Nanobody design against a DUF4440 domain-containing protein

The target is a DUF4440 domain-containing protein, with this sequence: MNNDSTVIKELEAQRYLAMRQGDLPAFERLSHPQLTYVHSNGVQDSLSSYLSKCRDGLYVYHRIDHLIHQVRCSGDTALVFGEMSADITSHGVAKTIHNRTLTVWVKAGLQWQFFAYHPTPMAKPSAL

The site combines a helical surface, including N3, V7, E10 and Q14, with a strand-loop-strand segment from K107 to Q113 that turns at G109 and L110.

The starting binder is a nanobody (VHH): QVQLVESGGGSVQAGGSLRLSCAASGNVGIINAIGWFRQAPGKEREGVAALDTVLLKAYYADSVKGRFTVSLDNAKNTVYLQMNSLKPEDTALYYCAAARRSVSSSFRDEKLYDYWGQGTQVTVSA

Folding the sequences together gives this model.
Amino acid sequence: MNNDSTVIKELEAQRYLAMRQGDLPAFERLSHPQLTYVHSNGVQDSLSSYLSKCRDGLYVYHRIDHLIHQVRCSGDTALVFGEMSADITSHGVAKTIHNRTLTVWVKAGLQWQFFAYHPTPMAKPSAL
Amino acid sequence: QVQLVESGGGSVQAGGSLRLSCAASGNVGIINAIGWFRQAPGKEREGVAALDTVLLKAYYADSVKGRFTVSLDNAKNTVYLQMNSLKPEDTALYYCAAARRSVSSSFRDEKLYDYWGQGTQVTVSA
């Protein structure tokens, strides 16, 4: 697909918007059922455990900014290399996070689906 | 190859509703959009709605906006056209078509669509 990178950038933006708005149905619709979500402290969630913790108020995003550095598309797989910065409440603790990010999208059926997320903490974002 | 099968056509009185289905099979991973077209007797075929299935963005012709809705069931590789408040002028043979590219504001351009269904008849009586 000649415009896959453009599509993936839009989907990445929709994912972050869903997280910021607490729009869990939208996040779920974007996600592969076997999603692996790693947090910057090393904790790993499945799609179901991530959604459950969001419903319980354990993950709340008050602000999210993101920057895409590169999208690499190969067949039915896309890798998004970037950065994000957010003000969050996690398990009742307010904090600001800054991460270098890898996001993986896979095309399954008619839809690209969010498949994996792996951040690396930064002291501060380079351009955010 | 991709195959498309429409279903859900039929007869209804004005003001009624119908839901059409477009089920895709074969190499469906290459599909980026599903469009709905219709051809009334004696008229040119026209695009009425489309869904960009990868971005989940819907497009509608002005004549159907607010009455027709497209949606996706990705588990079934199926796009639906919900048609409400039907009018006699909606009577036509309805086709679904699949594009390997984004269609956006050009969703009505038949040249963007690589695969076509056989059509399903919708008849709206006064």
């Amino acid at each position: 697909m000649n415009n896959d990178s453009t599509v993936i950038k839009e989907l990445e933006a929709q994912r972050y918007l869903a997280m910021r708005q607490g729009d869990l149905p939208a996040f779920e619709r974007l996600s592969h059922p076997q999603l692996t979500y790693v947090h910057s402290n090393g904790v790993q969630d499945s799609l179901s455990s991530y959604l459950s913790k969001c419903r319980d108020g354990l993950y709340v995003y008050h602000r999210i900014d993101h920057l895409i550095h590169q999208v690499r598309c190969s067949g039915d797989t896309a890798l998004v290399f970037g950065e994000m910065s957010a003000d969050i409440t996690s398990h009742g603790v307010a904090k600001t996070i800054h991460n270098r990010t890898l996001t993986v999208w896979v095309k399954a059926g008619l839809q690209w689906q969010f498949f994996a997320y792996h951040p690396t903490p930064m002291a501060k974002p380079s351009a955010l | 190859q991709v195959q498309l099968v429409e279903s859900g056509g039929g007869s209804v009185q004005a003001g009624g509703s119908l839901r059409l289905s477009c089920a895709a099979s074969g190499n469906v991973g290459i599909i980026n959009a599903i469009g709905w077209f219709r051809q009334a007797p004696g008229k040119e075929r026209e695009g009425v709605a489309a869904l960009d299935t990868v971005l989940l963005k819907a497009y509608y012709a002005d004549s159907v906006k607010g009455r027709f809705t497209v949606s996706l069931d990705n588990a079934k590789n199926t796009v639906y056209l919900q048609m409400n408040s039907l009018k006699p002028e909606d009577t036509a043979l309805y086709y679904c078509a699949a594009a390997r590219r984004s269609v956006s504001s050009s969703f009505r351009d038949e040249k963007l669509y690589d695969y076509w269904g056989q059509g399903t008849q919708v008849t709206v009586s006064a």

Numbering is sequential along each chain and follows no antibody scheme. All structures and outcomes are computed, and none is confirmed by experiment. Each candidate is built on the baseline, the best design so far, and compared with it.

1. N32D changes a CDR1 asparagine that hydrogen-bonds to target K107. Introduce it and the prediction is a decline in binding, so the baseline stays. No reliable pose emerges. An aspartate could in principle pair with the lysine, and the contacts do not explain the decline on this background.

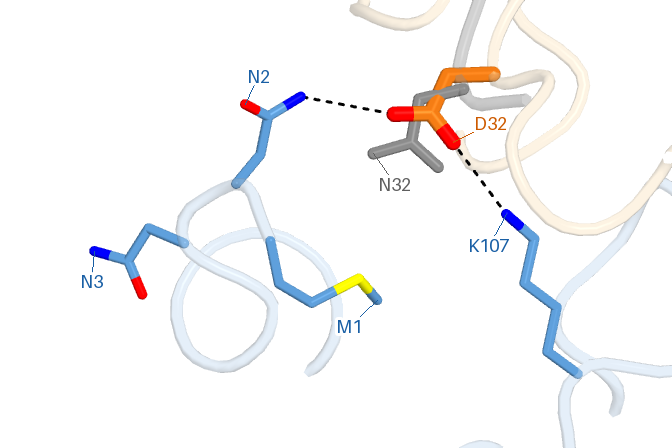
N32D near target N3 and K107, with the old side chain gray, the new one orange and target residues blue. Here and below, any dashes link polar atoms that lie close in one sampled model; some don't hold up in repeat predictions, and the text doesn't count them.

2. S102I replaces a CDR3 serine that grazes target N3. Predicted affinity is flagged down, and the change is set aside. The binder cannot be placed with confidence, leaving it unclear why this baseline disfavors the larger, nonpolar side chain.

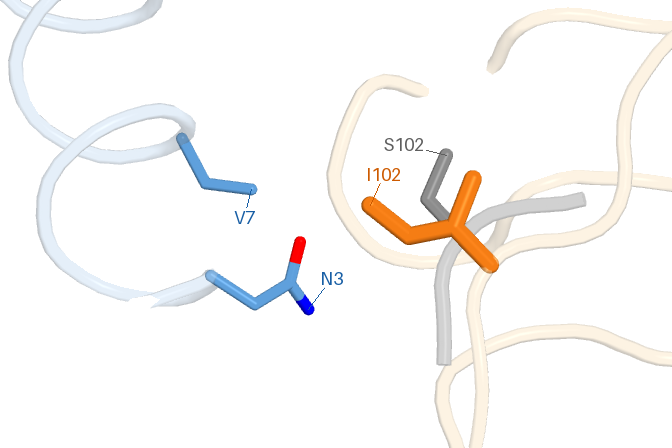
S102I beside target N3 and V7.

3. V28L+G29W+L55N spans CDR1 and CDR2. Binder V28 rests on target G109, and the G29 backbone bonds to target K107. Binder L55 lies against target V7 and E10, with a backbone hydrogen bond to Q14. The modelled outcome is a loss of binding, and the baseline stands. The pose is uncertain. Bulk replacing glycine or polarity at a packing position could be responsible, but the effects are not separable.

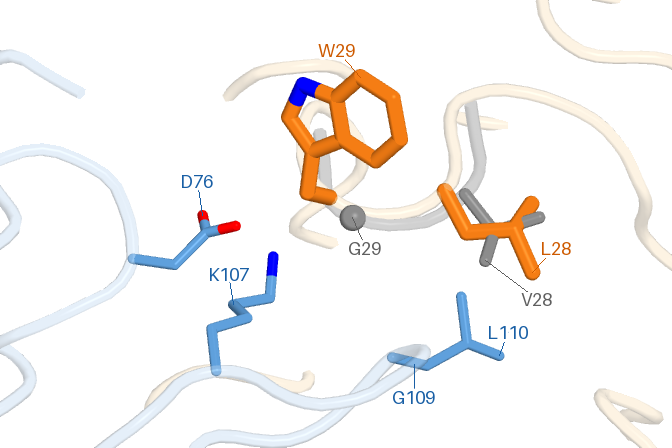
G29W and V28L laid onto the baseline pose, near target K107, G109 and L110.

4. V28F+T53N+V54M alters binder V28, which touches target G109; T53, which contacts target L110 and bonds to its backbone; and V54, which sits against target V7, K107 and W112. Computationally, this candidate binds less favorably than the baseline and is dropped. It has no dependable pose. All three side chains grow, so crowding is one possible cause.

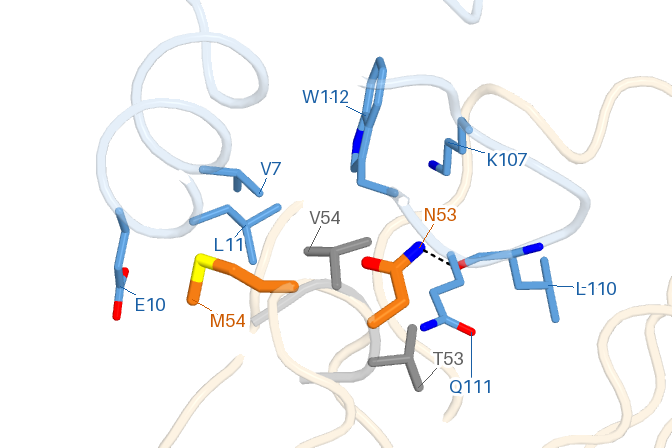
V54M and T53N among target V7, K107, L110 and W112.

5. I31M changes a CDR1 residue that leans on target L110 and bonds through its backbone to target K107. If the binder takes it on, engagement is expected to be impaired, so I31 stays. The complex is poorly defined. The longer, more flexible methionine may fit beside L110 less well than a compact, branched side chain.

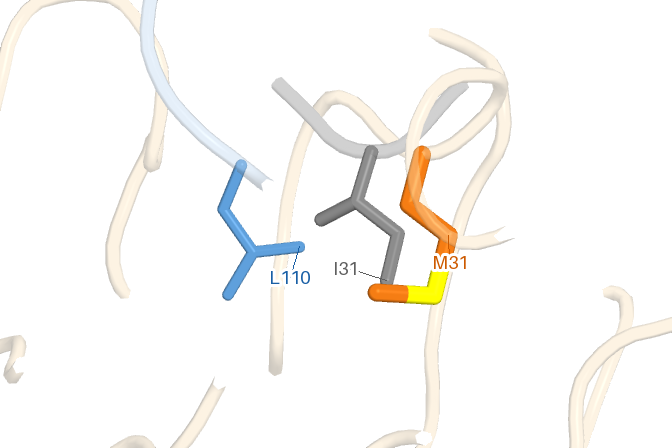
I31M next to target L110.

6. L55I moves the branch point of the CDR2 residue that contacts target V7, E10 and Q14. For predicted binding, the change is inconsequential, and the baseline remains. I55 keeps the E10 packing and the backbone bond to Q14, but loses V7, and binder K57 loses its salt bridge to target E10. Either aliphatic isomer appears acceptable despite these shifts.

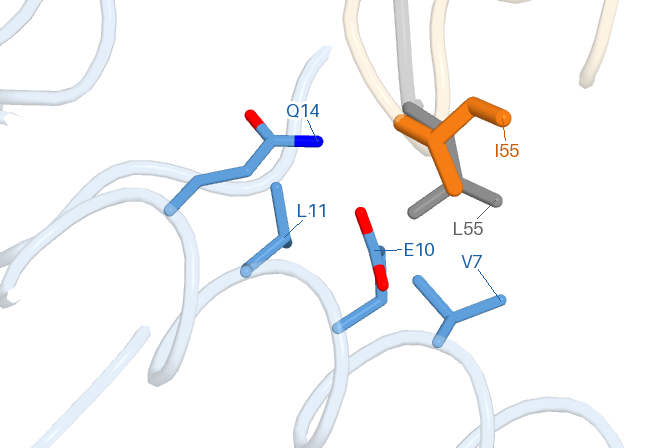
L55I beside target V7, E10, L11 and Q14.

7. I30A trims a CDR1 residue that only brushes target K107. Introduce it and the model gives essentially no shift in binding, so it is not carried forward. A30 makes no consistent target contact, which suggests that the isoleucine side chain contributes little to the interface.

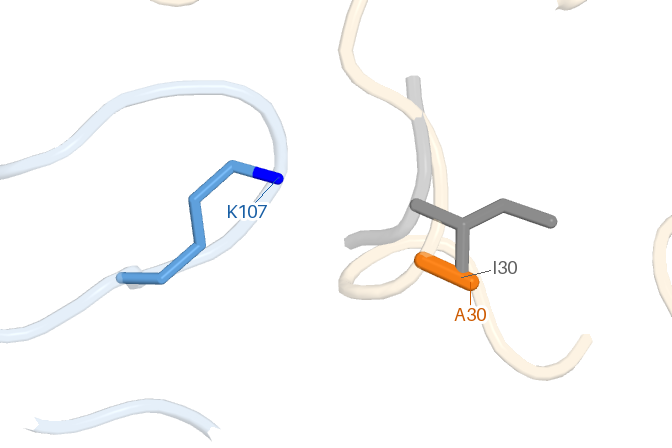
I30A near target K107.

8. I31T puts a hydroxyl on the CDR1 position that contacts target L110 and K107. Predicted affinity reads flat, and the baseline keeps I31. T31 retains both the L110 packing and the backbone bond to K107. Threonine and isoleucine branch at the beta carbon while methionine does not, so shape may matter more here than hydrophobicity.

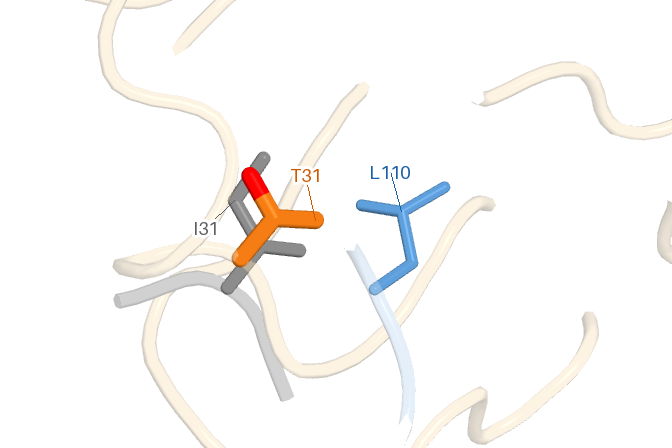
I31T next to target L110.

9. N32D+L55I+L56R changes binder N32, bonded to target K107; L55, in contact with target V7, E10 and Q14; and L56, a CDR2 residue that just reaches target Q111. The predicted outcome is a gain in binding, and all three changes enter the baseline. R56 hydrogen-bonds to target Q111 and the backbones of R29 and W112, and lies against L30 and Q111. D32 forms a salt bridge with target K107, though it sits near the like-charged D4. I55 keeps the leucine's contacts. Elsewhere, binder N74 gains packing against target Q111, and binder V54 loses its contact with K107. Neither N32D nor L55I helps alone, which points to the arginine's reach and hydrogen-bond donors, but L56R is not tested alone and the changes may cooperate.

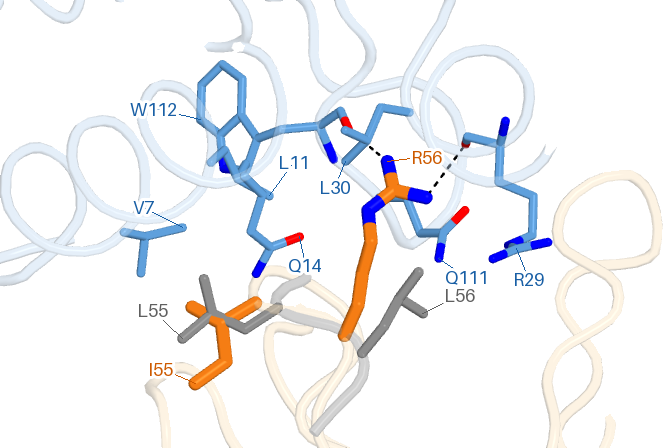
L56R and L55I among target V7, Q14, R29, L30, Q111 and W112.

10. R101E reverses the charge of a CDR3 residue in marginal contact with target N3. Computationally, the candidate binds far less favorably than the baseline, and R101 stays. No trustworthy pose results, and so slight a contact does not explain so large a loss. The arginine may support the loop's shape or the overall charge balance.

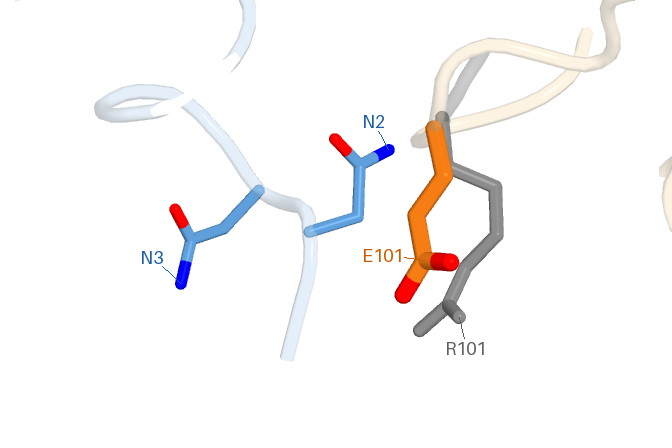
R101E near target N2 and N3.

11. R56K keeps the positive charge of the CDR2 residue that contacts target R29, L30, Q111 and W112. If the binder takes it on, engagement is predicted to be severely impaired, so R56 remains. The placement becomes uncertain. Charge alone seems insufficient, probably because lysine's single amine cannot reproduce the spread of hydrogen bonds from arginine's flat guanidinium group.

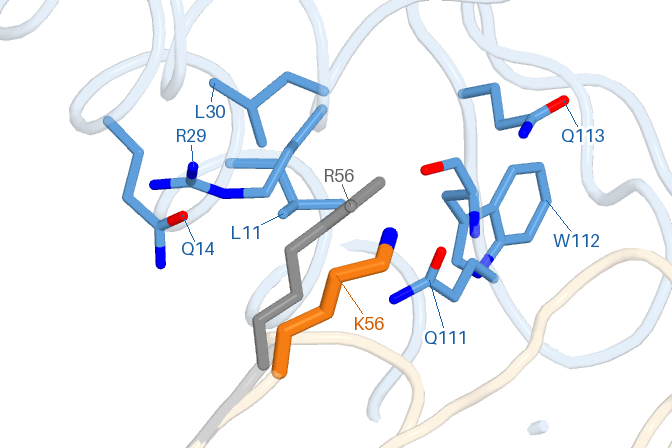
R56K laid onto the baseline pose, near target R29, L30, Q111 and W112.

12. I31Y+T53S+R100W touches all three CDRs. Binder I31 and T53 both rest on target L110 and bond to K107 and L110 respectively, while binder R100 has no stable target contact. For modelled binding, the set is very harmful and is discarded. No convincing pose emerges. A ring at 31 and a missing methyl at 53 could spoil the fit around L110, though R100W may also contribute.

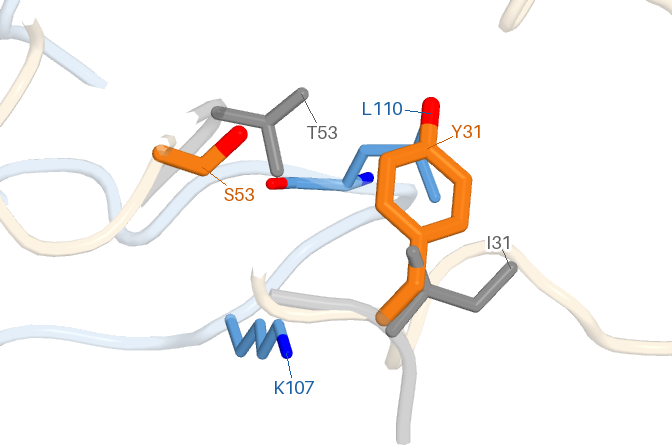
T53S and I31Y laid onto the baseline pose, beside target K107 and L110.

13. G29Y+R100Y+S102G changes binder G29, whose backbone bonds to target K107; R100, which lacks a steady partner; and S102, which in this baseline hydrogen-bonds to target N3. Introduce them and predicted binding declines steeply, so the baseline holds. The pose is unresolved. As in candidate 3, an aromatic residue replaces G29, hinting at a need for glycine's small size or flexibility, but neither candidate isolates that change.

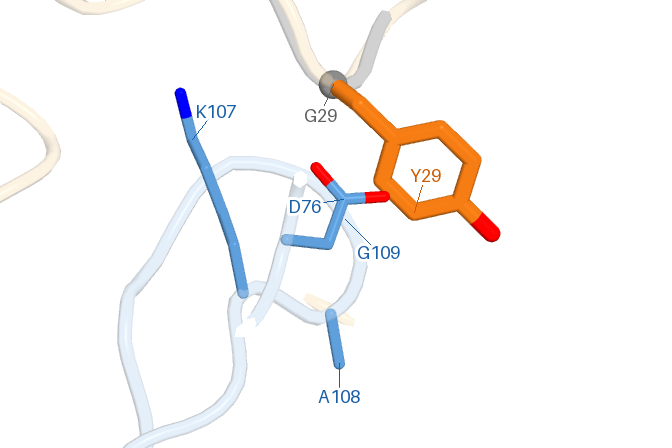
G29Y laid onto the baseline pose, near target K107, A108 and G109.

14. R101A shortens the CDR3 arginine that skims target N3. Predicted affinity is flagged sharply down, and the change is rejected. The model finds no reliable placement. Since neutral alanine and acidic glutamate both fare badly, losing arginine seems to be the problem, for reasons the contacts do not reveal.

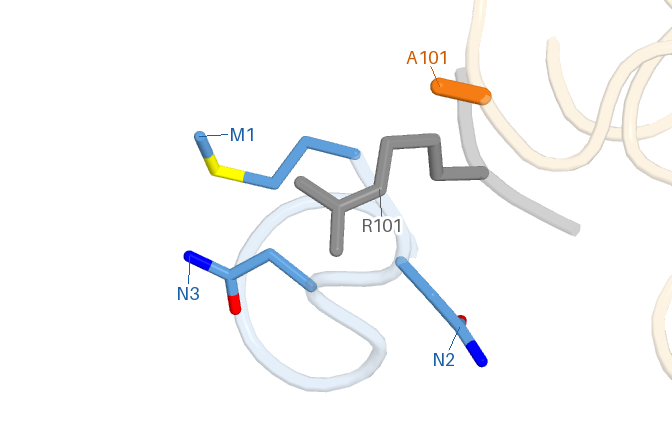
R101A near target M1, N2 and N3.

15. V28P+I30Y+T53I alters binder V28, now against target G109 and L110; I30, at the edge of target K107; and T53, which touches target L110 and bonds to its backbone. The computed outcome is a large loss of binding, and the baseline is unchanged. There is no firm pose to inspect. Isoleucine lacks threonine's hydroxyl and proline restricts the backbone, so more than one cause is plausible.

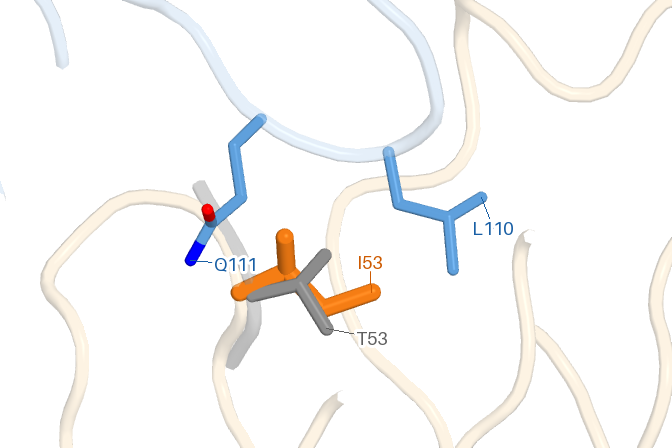
T53I beside target L110 and Q111.

16. T53V+I55L+K57R falls within CDR2. Binder T53 bonds to the target L110 backbone, I55 contacts target V7, E10 and Q14, and K57 forms a salt bridge with target E10. Computationally, binding is much less favorable than the baseline's, and none of the changes is kept. The binder's position is uncertain. Valine preserves threonine's shape without its hydroxyl, making the lost bond a suspect, although the other two changes cannot be excluded.

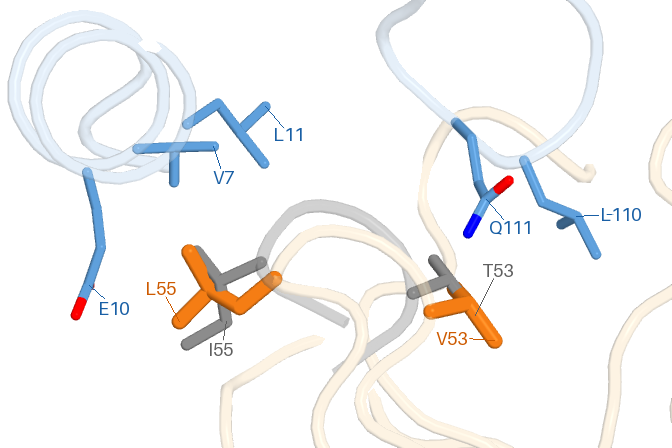
I55L and T53V among target V7, E10, L110 and Q111.

17. S102I replaces the CDR3 serine that now hydrogen-bonds to target N3. If the binder takes it on, engagement is predicted to be greatly enhanced, and this candidate becomes the baseline. I102 makes a backbone hydrogen bond with N3, so the serine hydroxyl appears dispensable. The same change is unfavorable in candidate 2, where the background differs only in lacking N32D+L55I+L56R. Those changes may seat the binder in a way that accommodates isoleucine, but the contacts do not explain the size of the gain.

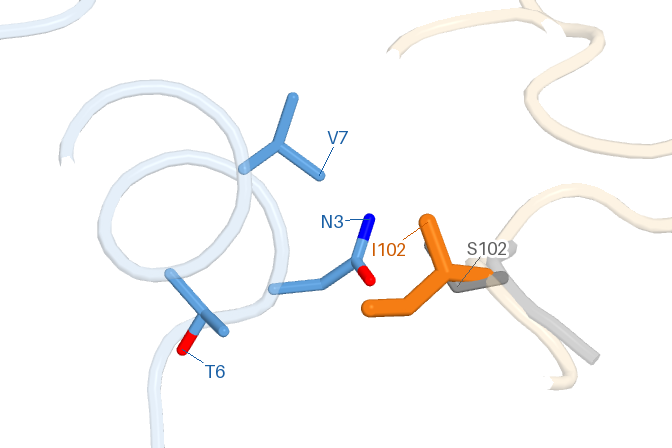
S102I beside target N3, T6 and V7.

18. V54A shrinks a CDR2 residue lying against target V7 and W112. For predicted binding, the change is beneficial and is carried forward. A54 keeps the V7 contact and gives up W112. The smaller side chain may relieve crowding between the target's helix and strand, consistent with the loss in candidate 4, which includes the larger V54M.

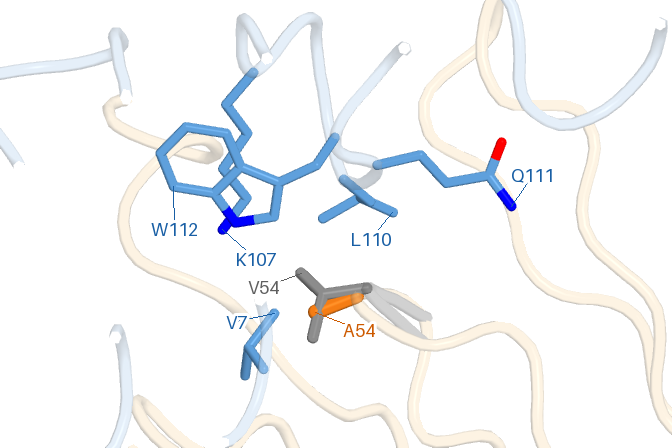
V54A among target V7, K107, L110 and W112.

The best design overall carries N32D+V54A+L55I+L56R+S102I. It is predicted to bind far better than the starting nanobody, and its interface is modelled with confidence.

Final sequence: QVQLVESGGGSVQAGGSLRLSCAASGNVGIIDAIGWFRQAPGKEREGVAALDTAIRKAYYADSVKGRFTVSLDNAKNTVYLQMNSLKPEDTALYYCAAARRIVSSSFRDEKLYDYWGQGTQVTVSA

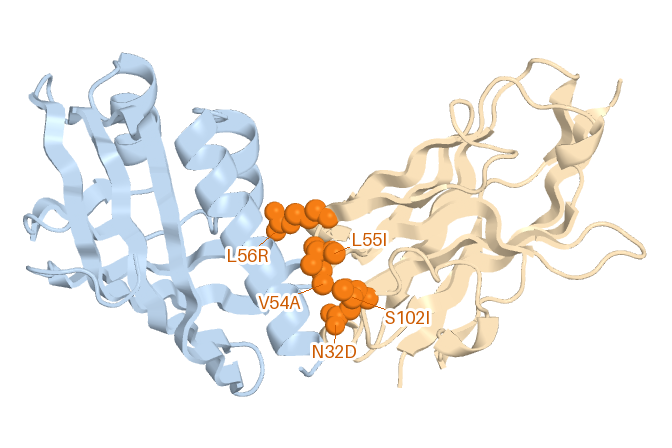
The final complex, with the target pale blue, the binder pale orange and side chains that differ from the start as orange spheres.

The predictions favor a binder that surrounds the target's L110 loop. Binder G29 and I31 offer backbone hydrogen bonds to target K107, and D32 adds a salt bridge, although that aspartate is favored only alongside other changes. Position 31 suits a beta-branched residue, either isoleucine or threonine. Binder T53 and framework L72 press against target L110, while T53 and framework N74 bond to the target backbone. Arginine at binder position 56 links the target's R29 and W112 backbones.

Along the target's first helix, the predictions favor a small alanine at binder position 54, an aliphatic residue at 55 against target V7 and E10, and K57 paired with E10. Near target N3, they favor arginine at binder position 101 and, once N32D+L55I+L56R is present, isoleucine at 102.

The single changes they disfavor are methionine at 31, lysine in place of R56, and alanine or glutamate at 101. Aromatic residues at 29 and replacements of V28 or T53 also warrant caution, though that evidence comes only from combined changes.